# Nanobody substitutions against a TerB family protein

The target is a TerB family tellurite resistance protein from Bacteroidota.

Target sequence: MQNESYHLGLLHFVHLLVTVDGHIDERERAAILAIKKEENISDKVFHDFEMKAESASEPEIYTDGIAYFAAYTDEEKLAAFVHLYKLAEADASITNKEVRFLLYGLKATKISFEDVVLTAGMSGK

Starting nanobody, numbered sequentially along the chain: QVQLVESGGALVQPGGSLRLSCAASGFLFDFNIARWYRQAPGKEREWVAGMAIQEDVKSYEDSVKGRFTISRDDARNTVYLQMNSLKPEDTAVYYCNVKGGDDYWGQGTQVTVSS

Here is the predicted structure of the unmutated complex.
């Protein structure tokens, strides 16, 4: 069971998206905490990532995130991108183009953006 | 138990080049991430370069981008840092880090850039 690796990868990509415009605002922090609750991310894993994020540069977070994502199952990849899509829907400062670009950059070949949108809509009702 | 041994640190003039090596006692492909850090006197340790080993994706701190290259040789179980166009501000102890489940660190190698 590698839930910690899944959680760390998710936190890396959530961080990259919310910091695209610099400062993390109250809406973005609330969204991050909602993801923590939904995925049952432990306080230790969450705190350890927050400490890393305070000092780590964007390129460092990106490269580490890629390494975590590479070990994802197809189900984990989809679940992660559903979170990122929902974040972009809730936060006007994050666009679907940024989520789509990240999906392409990670070469998640078995997962289309349309699959992400469909899956997110099913969980929304 | 994995051990990392850095080598290649030296005194060099500004504009010079060095290649740092980090030899791992285990198989390098068993790890997910390789990184180089550095620590200058009186400063915090800072990330310099990283590599997602399986994906061969590399990234660099802004101040070294275009001058430094991280790479690996799987047959030798070694990670490299090629450092070109060295500047006095690159003076530091350089540390190798690899991560799989746990983090492993080397003891460091001194790089000094001075006239």

Every structure and binding effect described here is a computational prediction, not a measurement.

## 1. Positions 33 and 59

This variant changes I to W at position 33 (CDR1) and S to F at position 59 (CDR2). I33 rests against target D64 and A67, while S59 hydrogen-bonds to target T63 and the P59 backbone. Predicted affinity is severely compromised, and no reliable complex emerges. Crowding is plausible, but either aromatic could be responsible.

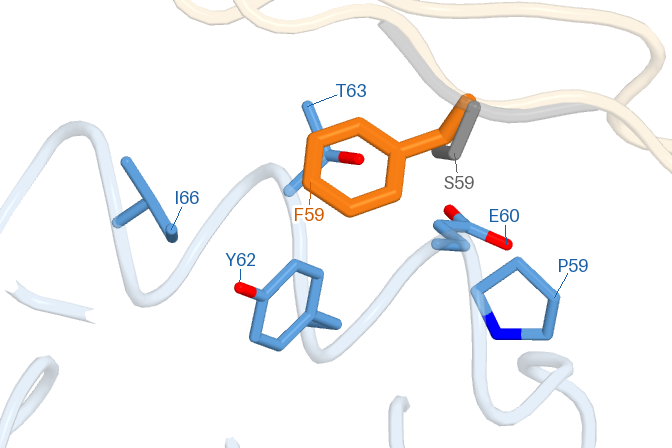
S59F overlaid on the earlier pose near target P59 and T63, with the old side chain gray, the new one orange and target residues blue. Each close-up shows one of several predicted models, with close polar atoms joined by dashes; the text counts only contacts that most of the models share.

## 2. Position 35

R to Y at position 35 replaces a CDR1 arginine that forms a salt bridge with target D64, close to the like-charged target K52. What this produces is far weaker predicted binding, with no dependable pose. The salt bridge probably matters more than any repulsion from K52.

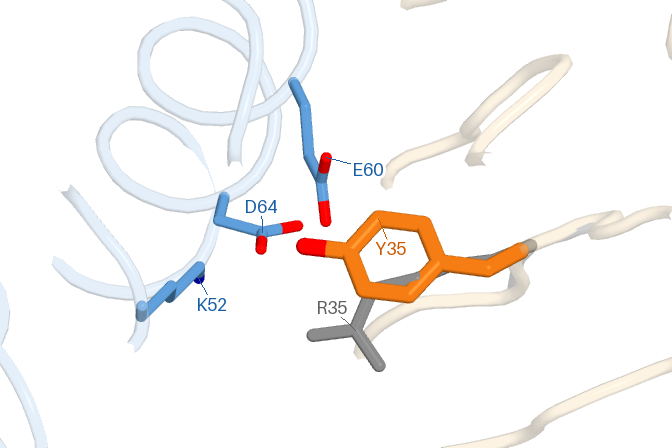
R35Y overlaid on the earlier pose, with target K52, E60 and D64.

## 3. Position 58

K to T at position 58 alters a CDR2 residue that only grazes target T63. The way I see it, this is a non-event for predicted binding. Threonine makes the same marginal contact, suggesting that the site contributes little. The baseline keeps K58.

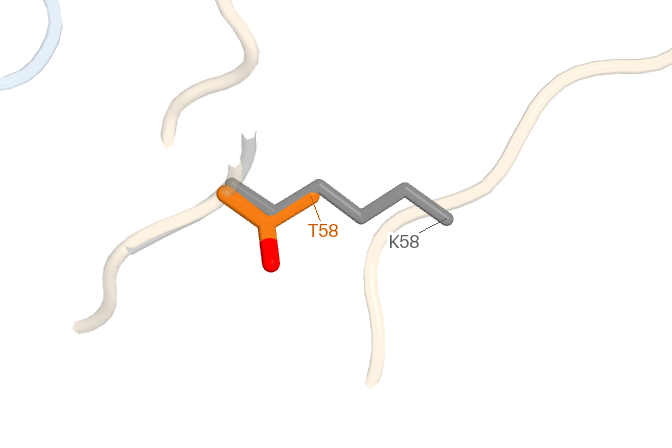
K58T, with no target residue near enough to draw.

## 4. Positions 57 and 59

V to N at position 57 comes with S to A at position 59. V57 leans on target I66, and S59 bonds to target P59 and T63. The binder's modelled grip is greatly loosened, and its placement becomes uncertain. Losing either the hydrophobic contact or the hydroxyl could explain this.

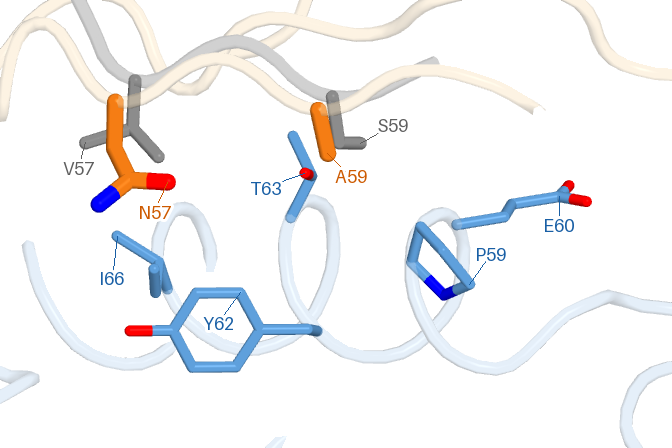
V57N and S59A beside target P59, T63 and I66.

## 5. Positions 50 and 59

Here the substitutions are G to R at position 50, a CDR2 residue that brushes target T63, and S to W at position 59, which bonds to that same threonine. Following these, the complex shows badly impaired predicted binding and no trustworthy pose. There is probably too little room for both large side chains, though their effects cannot be separated.

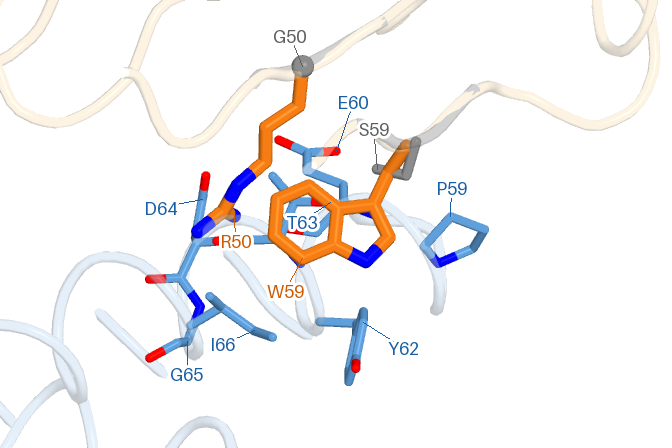
G50R and S59W overlaid on the earlier pose, around target P59, T63 and D64.

## 6. Position 99

K to E at position 99 reverses the charge of a CDR3 residue lying against target Y68. Predicted affinity improves. E99 hydrogen-bonds to Y68, and binder I33 now reaches that ring too. A carboxylate is a good acceptor for a tyrosine hydroxyl, which likely explains the gain. This variant becomes the baseline.

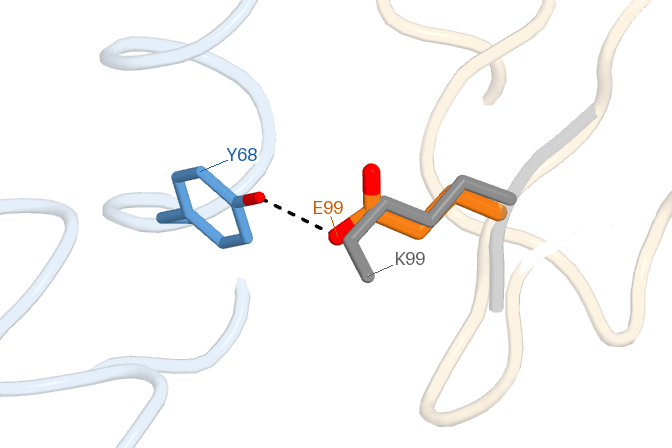
K99E next to target Y68.

## 7. Positions 32 and 59

N to Q at position 32 is paired with S to N at position 59. N32, in CDR1, scarcely meets target A67, while S59 has its bonds to target P59 and T63. The pair produces tighter predicted binding. Q32 hydrogen-bonds to target S5, and N59 stays against P59 without serine's hydrogen bonds. Glutamine's extra reach may help, but neither substitution is isolated. Both join the baseline.

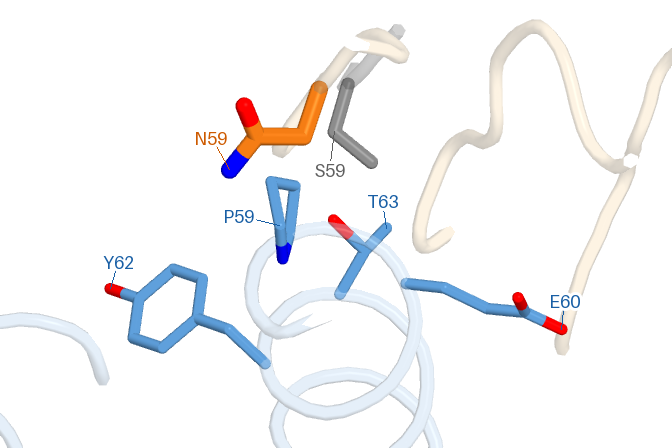
S59N beside target P59, E60, Y62 and T63.

## 8. Position 52

A to G at position 52 removes a CDR2 methyl group nestled against target I66 and A67. I read this as a large loss for predicted binding. G52 hardly contacts A67, and the pose shifts: binder E55 leaves target I66 and A70, and N59 moves from target P59 to T63. Contacts gained elsewhere do not compensate. The methyl probably helps seat the loop, which glycine may also make floppier.

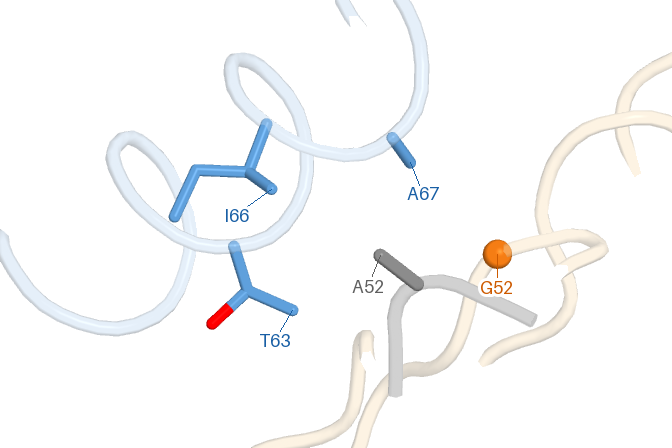
A52G with target T63, I66 and A67.

## 9. Position 32

Q to D at position 32 replaces the hydrogen-bond partner of target S5. The modelled grip is loosened. D32 merely skims target A67, presumably because it is too short to reach S5. The baseline keeps Q32.

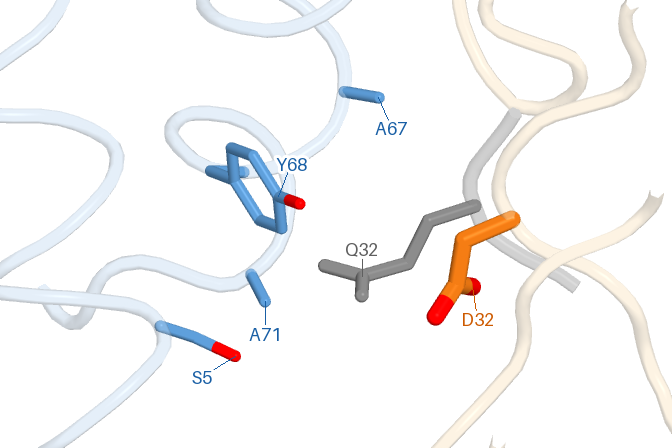
Q32D among target S5, A67, Y68 and A71.

## 10. Position 50

G to D at position 50 adds an acidic side chain where glycine lightly meets target T63. Following this substitution, predicted binding is heavily impaired, with no credible pose. Repulsion from target E60 and D64 is possible, but the arginine-containing variant also fares badly, so lack of space is the simpler inference.

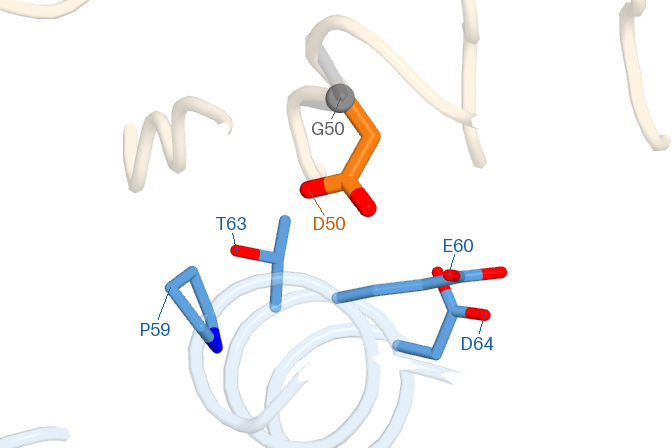
G50D overlaid on the earlier pose, near target E60, T63 and D64.

## 11. Position 56

D to L at position 56 changes a CDR2 residue in faint contact with target K107. Predicted affinity is strongly compromised. L56 finds no lasting partner, binder A52 and E55 lose target I66, and Q32 loses target S5, although Y37 and I53 gain contacts. The aspartate's own contact hardly explains so large an effect; perhaps it supports the loop's shape.

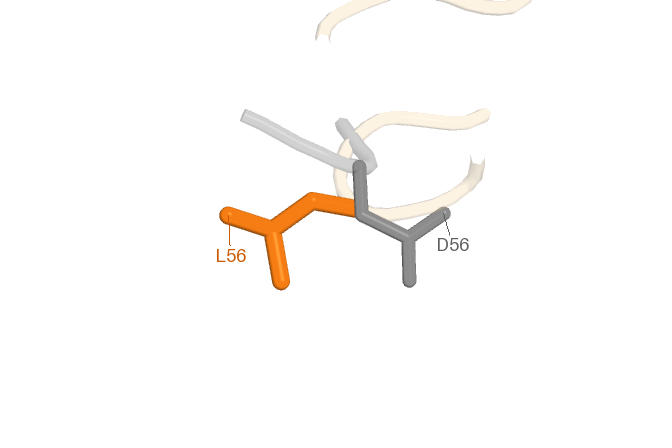
D56L, with no target residue within drawing range.

## 12. Position 52

A to Y at position 52 puts a ring where alanine fits against target I66 and A67. The result is much weaker predicted binding, without a convincing pose. Taken with the glycine variant, this suggests a space that needs filling but holds only something small.

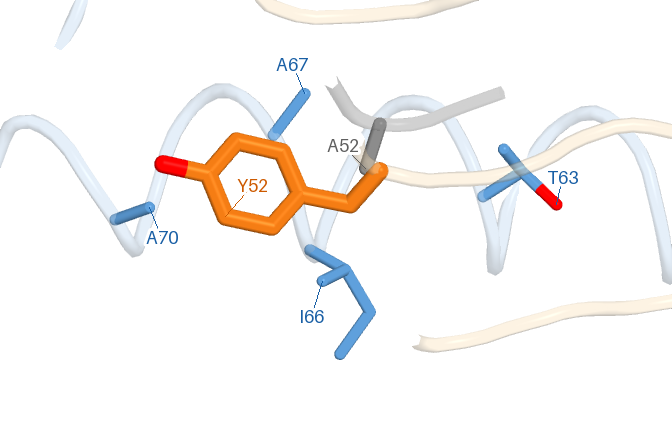
A52Y facing target T63, I66, A67 and A70.

## 13. Position 33

I to Y at position 33 replaces a side chain that sits against target D64, A67 and Y68. To my eye, this is a major loss for predicted binding. No reliable complex forms, probably because the ring is too bulky so near the target helix. Tryptophan may have the same problem in the first variant.

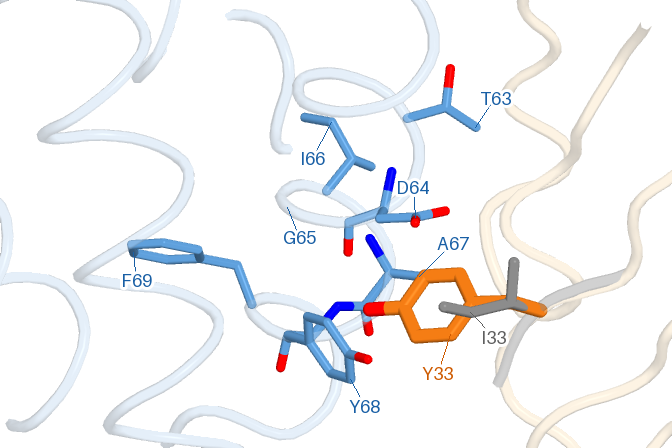
I33Y overlaid on the earlier pose, against target D64, A67 and Y68.

## 14. Positions 32 and 59

Q to I at position 32 accompanies N to S at position 59. Q32 bonds to target S5, and N59 rests on target P59. The binder's modelled grip is loosened. I32 settles against target A67 and Y68, and S59 recovers its hydrogen bonds to P59 and T63. These apparently do not make up for what is lost, though either substitution could be the cause.

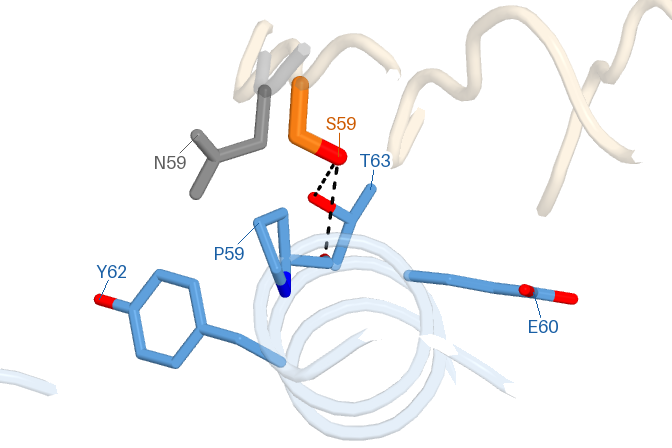
N59S near target P59, E60, Y62 and T63.

## 15. Position 33

I to S at position 33 shrinks the residue covering target D64, A67 and Y68. Following this, the complex shows impaired predicted binding. S33 keeps only glancing contact with D64 and A67. Serine likely leaves a gap, which costs less than the apparent crowding from tyrosine. I33 stays.

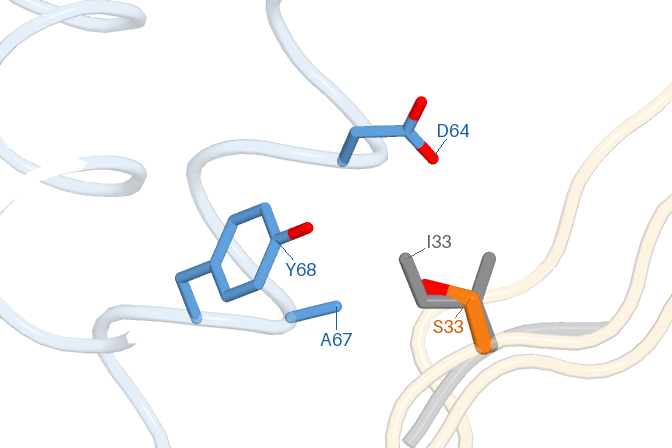
I33S with target D64, A67 and Y68.

## 16. Positions 28 and 55

L to I at position 28 comes with E to L at position 55. L28, in CDR1, has no persistent target contact, while E55, in CDR2, lies on target I66 and A70. Predicted affinity improves. L55 keeps those contacts, adds target L106 and makes a backbone hydrogen bond to target K107. Binder Y37 bonds to target E60, while Q32 loses target S5. Leucine plausibly suits this hydrophobic patch better than glutamate, but I28, though still off the interface, could contribute indirectly. Both are kept.

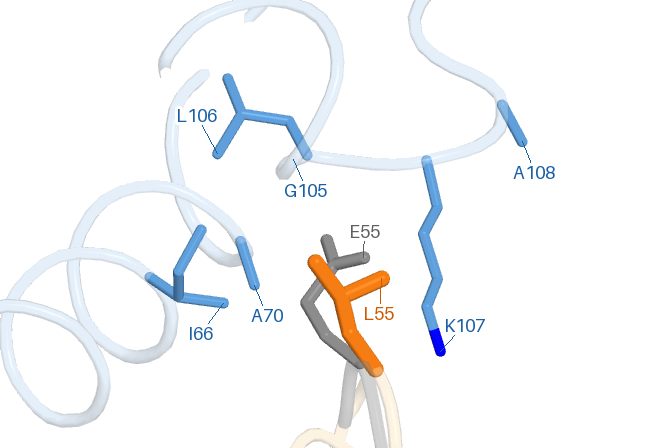
E55L beside target I66, A70, L106 and K107.

## What this target wants

The best design carries L28I, N32Q, E55L, S59N and K99E. It is predicted to bind far better than the start, with a confidently modelled interface.

Final sequence: QVQLVESGGALVQPGGSLRLSCAASGFIFDFQIARWYRQAPGKEREWVAGMAIQLDVKNYEDSVKGRFTISRDDARNTVYLQMNSLKPEDTAVYYCNVEGGDDYWGQGTQVTVSS

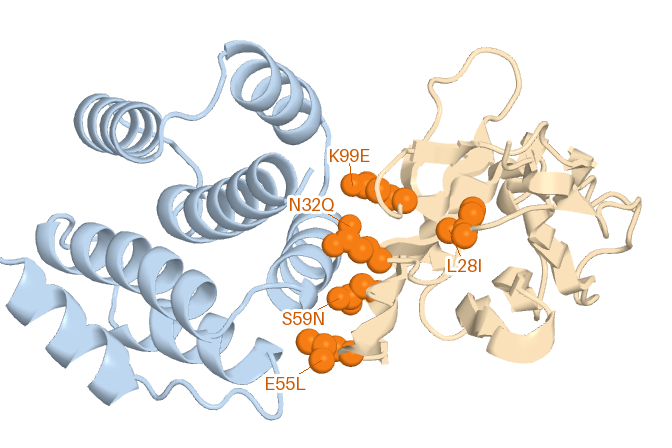
The final complex, with the target pale blue, the binder pale orange and side chains that differ from the start as orange spheres.

The predictions favor a close fit along the target's helical surface from P59 to A70. Its hydrophobic part suits modest aliphatic binder residues: I33 over A67 and Y68, a small A52 against I66 and A67, V57 on I66, and L55 extending to L106.

Around these, the favored polar partners are binder R35 for target D64, E99 for target Y68, and N59 for target T63, with which it hydrogen-bonds in the final model. Framework Y37 and W47 cover target E60 and P59, though neither is varied. Glutamine is preferred to aspartate at binder position 32, even though its bond to target S5 does not persist.

The predictions also favor keeping binder G50 and D56, despite their sparse contacts. They argue against aromatics at binder positions 33, 35 and 52, probably at 59 as well, and against trimming I33 or A52.